The target was a DUF2384 domain-containing protein from Pseudomonadota.

Target sequence: MDLRWTAFAAICHEEFHRCAFPAELVAACGGHEDIAWATYFHLRGDALAWLSREVPALDGDTPESLLGADQADAVRHCLWSMPC

Starting nanobody, numbered sequentially along its chain: DVQLVESGGGLVQAGGSLRLSCAASGFTLSDYLMYWGRQAPGKGREWVSGILPSRNPKAYASSVKGRFTISRDNAKNTLYLQMNNLKPEDTALYYCAKIEIGGRTRSYEDAPEYWGQGTQVTVSS

This is the structural model for those sequences.
């Protein structure tokens, strides 16, 4: 795993305790805990809805479809590009 | 030019403390994701602690949590790592790194990464 992503995801993890639906979000992220942390960091209460949304930055794919197609890194890149 | 200079390493007995500094020049340290990494002899690089630019959220590797504290002094453009209750397994070359994050890059793989030469920490039993 790239240390740049690791550094970012670890910081997202520290805020993940505030998530009221952690197990559901991790499951919706295909078990990718780092993606669940980053998704909650950016989207908060909208995190689950965002995973089912057609996202322009993903060429109109949904995050969950890319996770199911073994393209988890595309979702990480999308989350990285969002404003902090 | 971007430059990062680590200092504060040395030889210390187990249970002791050290404070590492990372003096930054050529950029405003508080605008970037900054982290400390380390590399022990014969091992790969390990992420230790990081801090984001806005609201200063920070994180620690599980092996150092509760013992190490990352901080920064924006007036001195300097990043710190306070290391307490040091253990022999903390022996490593420690380095700081600067990463551009958020709307400034499209991908973490495209984000420039800069690091210093590092400072040696040796913890004796």
């Amino acid at each position: 795993m790239d240390l740049r992503w690791t550094a970012f995801a670890a910081i997202c993890h520290e805020e993940f305790h505030r998530c009221a639906f952690p197990a559901e979000l991790v499951a919706a992220c295909g078990g990718h805990e780092d993606i669940a942390w980053a998704t909650y960091f950016h989207l908060r209460g909208d995190a689950l809805a965002w995973l089912s949304r057609e996202v322009p930055a993903l060429d109109g794919d949904t995050p969950e479809s890319l996770l199911g197609a073994d393209q988890a890194d595309a979702v990480r890149h999308c989350l990285w590009s969002m404003p902090c | 030019d971007v430059q990062l200079v680590e200092s504060g390493g040395g030889l210390v007995q187990a249970g002791g403390s050290l404070r590492l500094s990372c003096a930054a020049s050529g950029f405003t340290l508080s605008d970037y994701l900054m982290y400390w990494g380390r590399q022990a002899p014969g091992k790969g690089r390990e992420w230790v602690s990081g801090i984001l630019p806005s609201r200063n959220p920070k994180a620690y590797a599980s092996s150092v949590k509760g013992r190490f504290t990352i901080s920064r002094d924006n007036a001195k453009n300097t990043l710190y790592l306070q290391m307490n209750n040091l253990k022999p397994e903390d022996t490593a070359l420690y380095y700081c790194a600067k990463i551009e994050i958020g709307g400034r890059t499209r991908s973490y793989e495209d984000a420039p990464e800069y690091w210093g030469q590092g400072t040696q920490v040796t913890v004796s039993s």

All structures and binding changes described here were computed, not observed in an experiment.

With histidine in place of the binder's Ser107, the target was predicted to be engaged about as well as by the starting sequence. This CDR3 position still touched the target's His77 but no longer hydrogen-bonded to it. The binder's Glu109 took up such a bond, while its Ser54 and Thr105 lost theirs. The starting design remained the parent sequence.

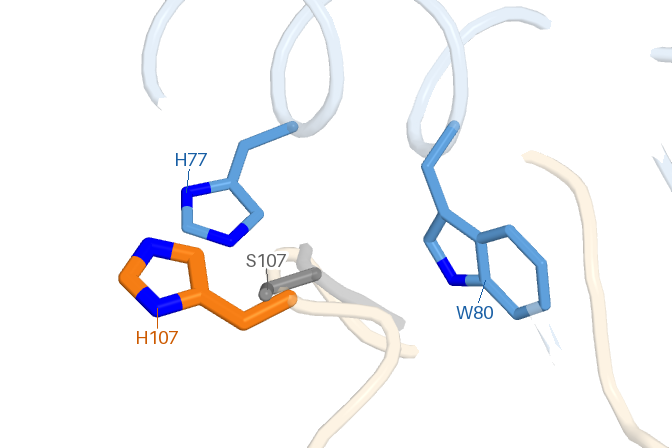
Histidine (orange) in place of Ser107 (gray), with the target's His77 and Trp80 (blue). These views use one predicted model apiece and draw its polar contacts as dashes; the description keeps to bonds found in a majority of the models.

The modelled effect of alanine in place of Gly103 and phenylalanine in place of Tyr108, both in CDR3, was about neutral. Alanine, like glycine, only grazed the target's Ser81. Phenylalanine lost the hydrogen bond to the target's Asp73 but stayed against Asp2, Trp5, His77 and Trp80 and added Arg76, suggesting that the ring mattered more than the hydroxyl. Neither swap was kept.

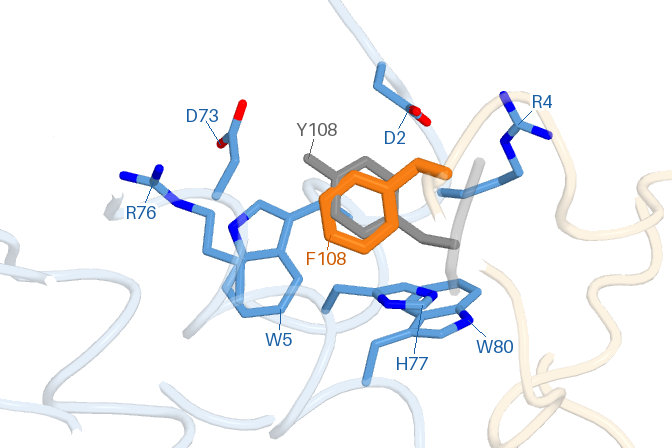
Phenylalanine in place of Tyr108, among target residues including Trp5, Asp73, His77 and Trp80.

Predicted binding after putting phenylalanine in place of both Leu52 in CDR2 and Gly102 in CDR3 was about the same. Both rings reached the target's Phe8, and the one at 102 also met its Cys84. The binder's Ile101 lost those same partners, so contacts seemed merely to change hands. The parent sequence stood.

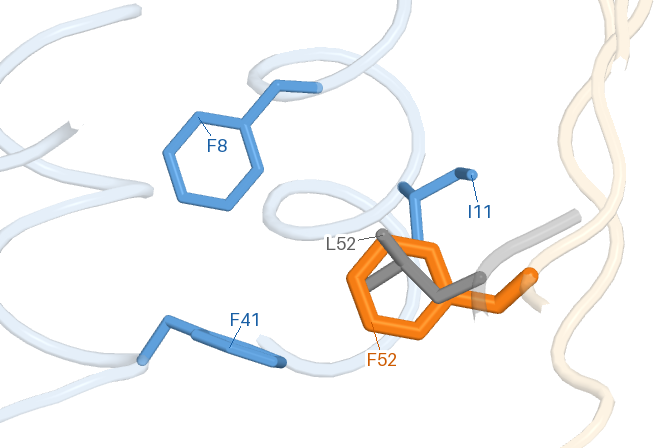
Phenylalanine in place of Leu52, with the target's Phe8, Ile11 and Phe41.

In the variant with proline in place of Gly103, the computed bond with the target was stronger than in the parent sequence. Where glycine had hardly reached the target's Ser81, proline lay against Met82 and Pro83 in the same loop, and the binder's Thr105 gained a backbone hydrogen bond to Ser81. Proline's ring offers nonpolar surface and restricts the backbone, and either may have helped. This became the parent sequence.

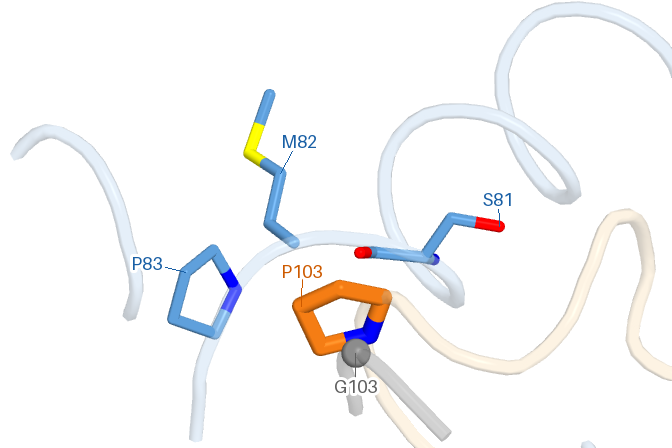
Proline in place of Gly103, beside the target's Ser81, Met82 and Pro83.

With tyrosine in place of Ile101 and aspartate in place of Tyr108, the target was engaged worse in the prediction. Of isoleucine's target partners, Phe8, Trp80 and Cys84, tyrosine retained only Cys84. Aspartate held no lasting contact, plausibly because a short, charged group could not replace a ring among aromatic neighbours. Either CDR3 swap could have been responsible, and both were dropped.

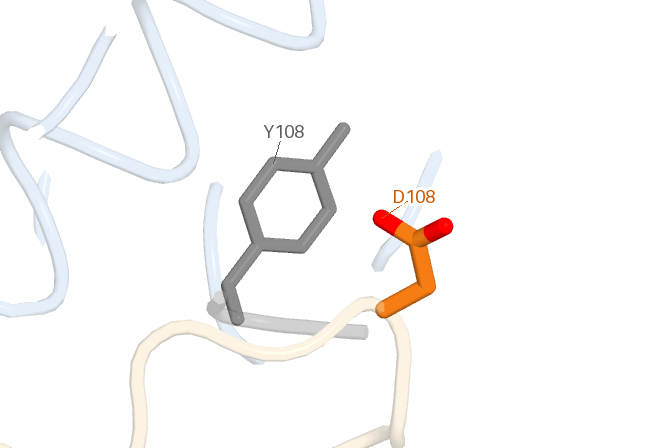
Aspartate in place of Tyr108, with the old binder overlaid on the new pose and no target residue near enough to draw.

The expected effect of tyrosine in place of Ser54 in CDR2 and tryptophan in place of Ala111 in CDR3 was a reduction in binding. Tyrosine gave up serine's hydrogen bond to the backbone of the target's Cys84. Tryptophan kept a backbone hydrogen bond to the target's Arg4 but lost alanine's contact with Trp80. Added bulk may have fitted poorly at either site, and the variant was set aside.

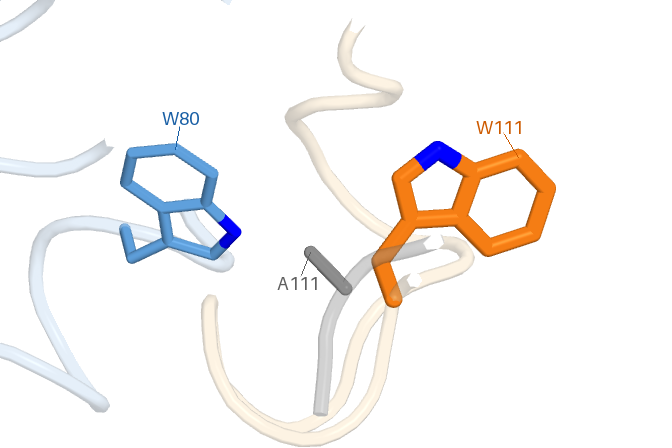
Tryptophan in place of Ala111, with the target's Trp80.

Modelled binding after putting leucine in place of Pro57 in CDR2 was stronger. Proline had touched only the target's Ile11, whereas leucine also reached Glu15 and Phe41. The longer nonpolar side chain probably covered this helical surface better, although the binder's Leu52 lost contact with the target's Phe8 and Phe41. Leu57 joined Pro103 in the parent sequence.

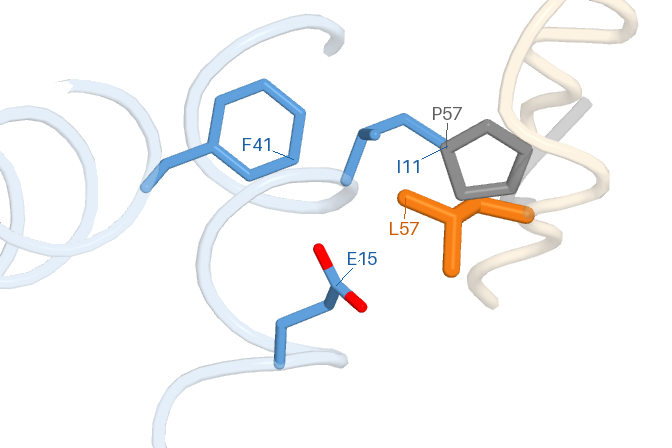
Leucine in place of Pro57, with the target's Ile11, Glu15 and Phe41.

In the variant with arginine in place of Leu33 in CDR1 and valine in place of Lys58 in CDR2, the predicted bond with the target was far weaker. Leucine had covered the target's Ala7, Phe8 and Ile11. Arginine kept only Phe8 of these, though it hydrogen-bonded to the target's backbone at Trp80 and Met82. Position 58 scarcely touched the target either way, so a charge on a nonpolar patch was the likelier, but unproven, cause. Both swaps were discarded.

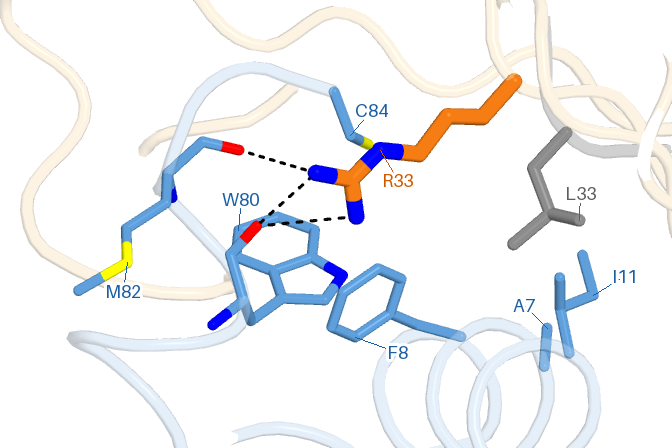
Arginine in place of Leu33, among target residues including Ala7, Phe8, Ile11, Trp80 and Met82.

With tryptophan in place of Tyr35 in CDR1 and asparagine in place of Ala59 in CDR2, modelled engagement roughly matched that of the parent sequence. Tryptophan extended from the target's Ala7 to Leu3 and Arg4, and asparagine added a hydrogen bond to its Ala10 backbone. The binder's Leu33 lost its nonpolar contacts, perhaps cancelling these gains. Neither swap was retained.

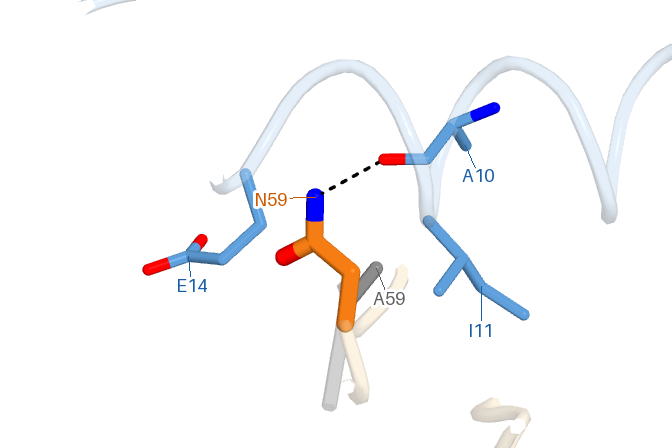
Asparagine in place of Ala59, with the target's Ala10, Ile11 and Glu14.

The computed effect of leucine in place of Ile101 was about neutral. Leucine held on to the target's Phe8 and Trp80 but not Cys84, and the binder's Gly102 lost its backbone hydrogen bond with Trp80. A nonpolar side chain of equal size apparently sufficed, and isoleucine stayed.

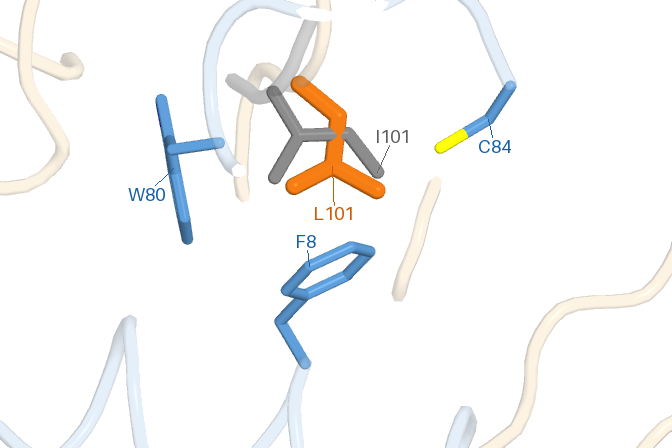
Leucine in place of Ile101, with the target's Phe8, Trp80 and Cys84.

Predicted binding after putting aspartate in place of Glu113 in CDR3 was essentially unchanged. The shorter acid remained against the target's Arg4 and formed a salt bridge with it. Pairing charges costs favorable interactions with water, which may explain the lack of benefit. Glutamate stayed.

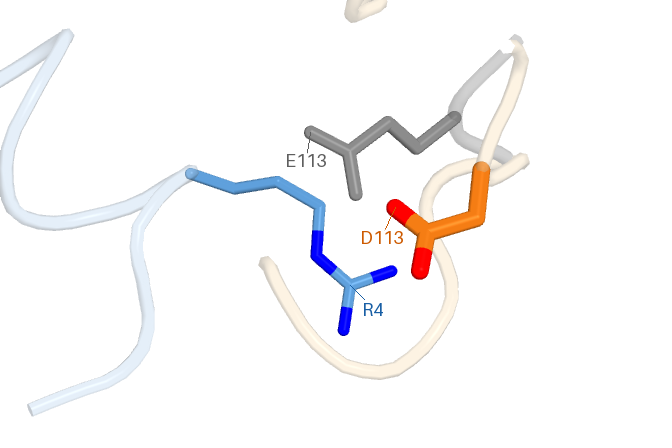
Aspartate in place of Glu113, beside the target's Arg4.

In the variant with isoleucine in place of Leu57 and threonine in place of Lys58, the modelled bond was about as strong as in the parent sequence. Isoleucine preserved leucine's contacts with the target's Ile11, Glu15 and Phe41 and added Glu14, while position 58 remained peripheral. Either branched hydrocarbon seemed to suit position 57, and the parent sequence stood.

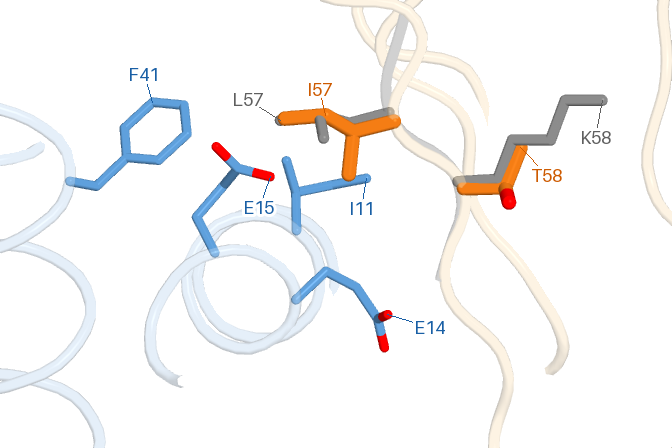
Isoleucine in place of Leu57 and threonine in place of Lys58, with the target's Ile11, Glu14, Glu15 and Phe41.

With lysine in place of Leu57, the target was predicted to be engaged less well. Lysine formed a salt bridge with the target's Glu15 but let go of Ile11 and Phe41. Nonpolar coverage from this position appeared to be worth more than a charge pair, and leucine was retained.

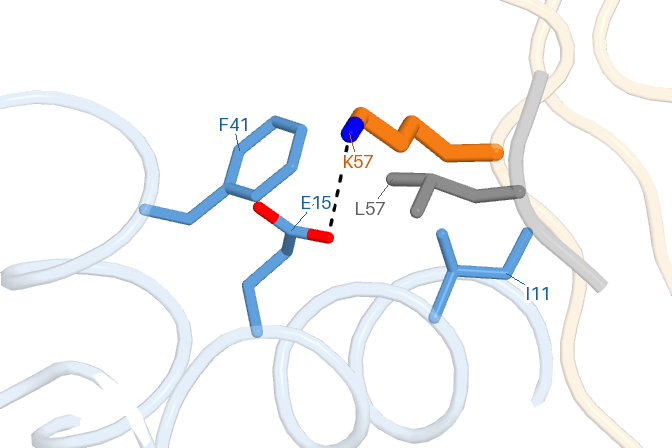
Lysine in place of Leu57, with the target's Ile11, Glu15 and Phe41.

The effect of tryptophan in place of Ile101, judged against the parent sequence, was a reduction in computed binding. Tryptophan met the same target residues, Phe8, Trp80 and Cys84, so the contacts did not explain the decline. The large ring may have been harder to accommodate. It was not kept.

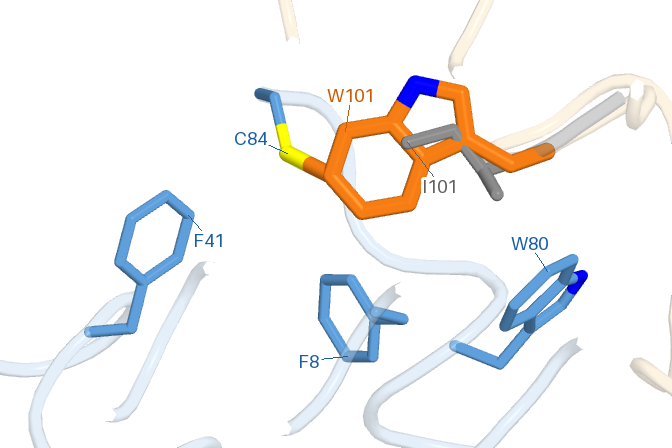
Tryptophan in place of Ile101, with the target's Phe8, Phe41, Trp80 and Cys84.

Expected binding after putting valine in place of Tyr35 and isoleucine in place of Thr105 was about the same. Valine largely withdrew from the target's Ala7. In CDR3, isoleucine traded threonine's hydrogen bond to the target's Trp80 for nonpolar contact. Gains by the binder's Leu52 and Glu100 may have balanced losses by its Leu33. Neither swap went forward.

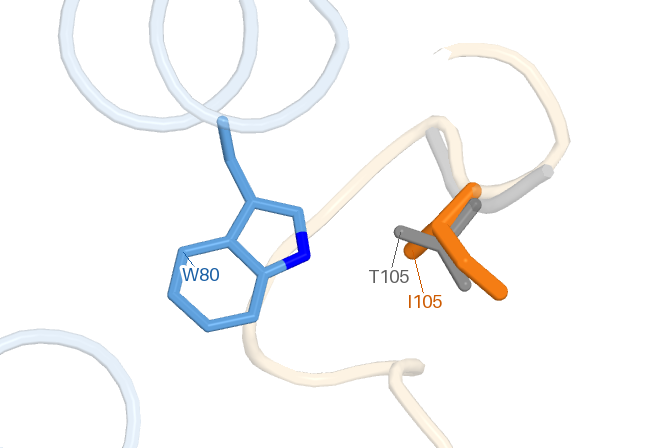
Isoleucine in place of Thr105, beside the target's Trp80.

In the variant with valine in place of both Ile99 and Thr105 in CDR3, the predicted bond with the target was stronger. Val99 preserved the contacts with the target's Arg4 and Trp80, while Val105 lost the hydrogen bond to Trp80 but kept a backbone bond to the target's Ser81. The binder's Leu33 now touched Trp80, and its Glu100 made a backbone hydrogen bond there. A better fit around that tryptophan was plausible, though neither swap could be credited alone. Both entered the parent sequence.

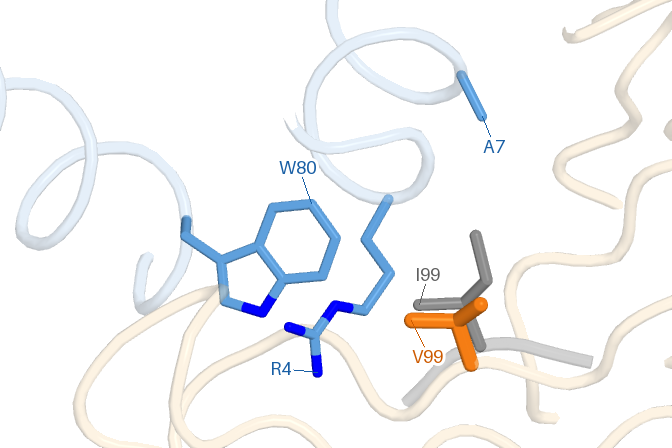
Valine in place of Ile99, with the target's Arg4, Ala7 and Trp80.

With tryptophan in place of Ala59 and tyrosine in place of Ala111, modelled engagement was far worse. Ala59 had rested against the target's Ala10 and Ile11, and Ala111 against its Trp80. No reliable arrangement of the complex emerged, so crowding by the large rings was only a guess. Both alanines stayed.

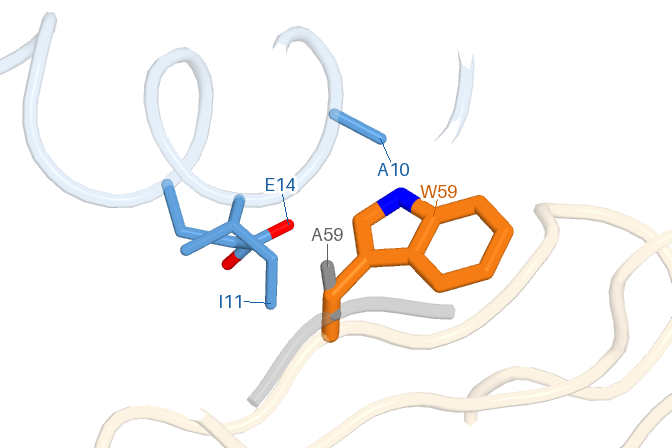
Tryptophan in place of Ala59, with the target's Ala10, Ile11 and Glu14.

The predicted effect of asparagine in place of Ser107 and proline in place of Tyr108 was a large reduction in binding. Asparagine, like serine, touched the target's His77. Proline still met the target's Trp5, His77 and Trp80 but lost Asp2, Arg76 and the hydrogen bond to Asp73. Its shorter reach and constrained backbone may have disturbed CDR3, though it was not tested alone. Neither swap was adopted.

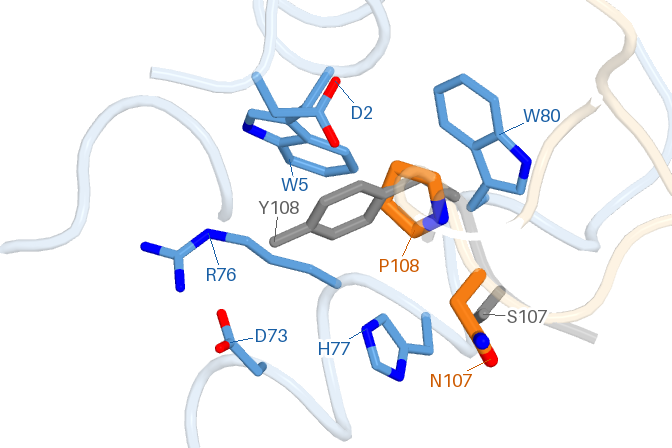
Proline in place of Tyr108 and asparagine in place of Ser107, among target residues including Trp5, Asp73, His77 and Trp80.

The best design overall carried leucine in place of Pro57, proline in place of Gly103, and valine in place of both Ile99 and Thr105. It was predicted to bind far better than the starting nanobody, with a confidently modelled interface.

Final sequence: DVQLVESGGGLVQAGGSLRLSCAASGFTLSDYLMYWGRQAPGKGREWVSGILPSRNLKAYASSVKGRFTISRDNAKNTLYLQMNNLKPEDTALYYCAKVEIGPRVRSYEDAPEYWGQGTQVTVSS

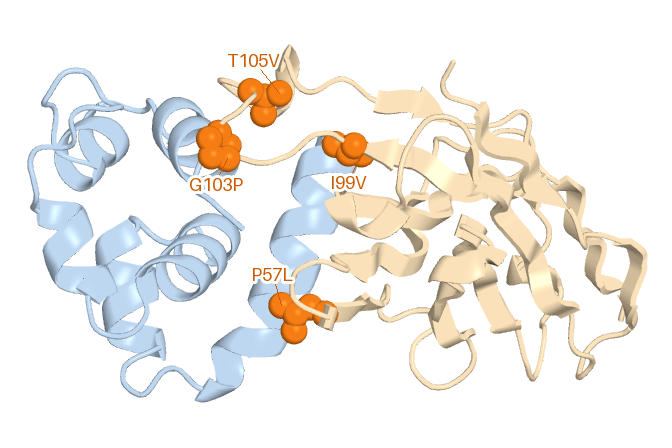
The whole final complex, with the target pale blue, the binder pale orange and the side chains that differ from the start as orange spheres.

For this target, the predictions favored close-fitting nonpolar side chains, supported by CDR3 backbone hydrogen bonds to the target's Arg4, Trp80 and Ser81. Around the target's Phe8 and Trp80, they favored medium-sized aliphatic residues at binder positions 33, 99 and 101, with valine at 99 and 105 helping as a pair. They also favored an aromatic ring at 108 against the target's Trp5, His77 and Trp80, proline at 103 against its Met82 and Pro83, and leucine or isoleucine at 57 over its Ile11 and Phe41.

They disfavored lysine at 57 and tryptophan at 101. Less certainly, because the swaps came in pairs, they argued against arginine at 33, aspartate or proline at 108, tyrosine at 101, and large rings at 54, 59 and 111. New salt bridges or hydrogen bonds did not by themselves ensure stronger predicted binding, particularly where nonpolar contact was given up to make them.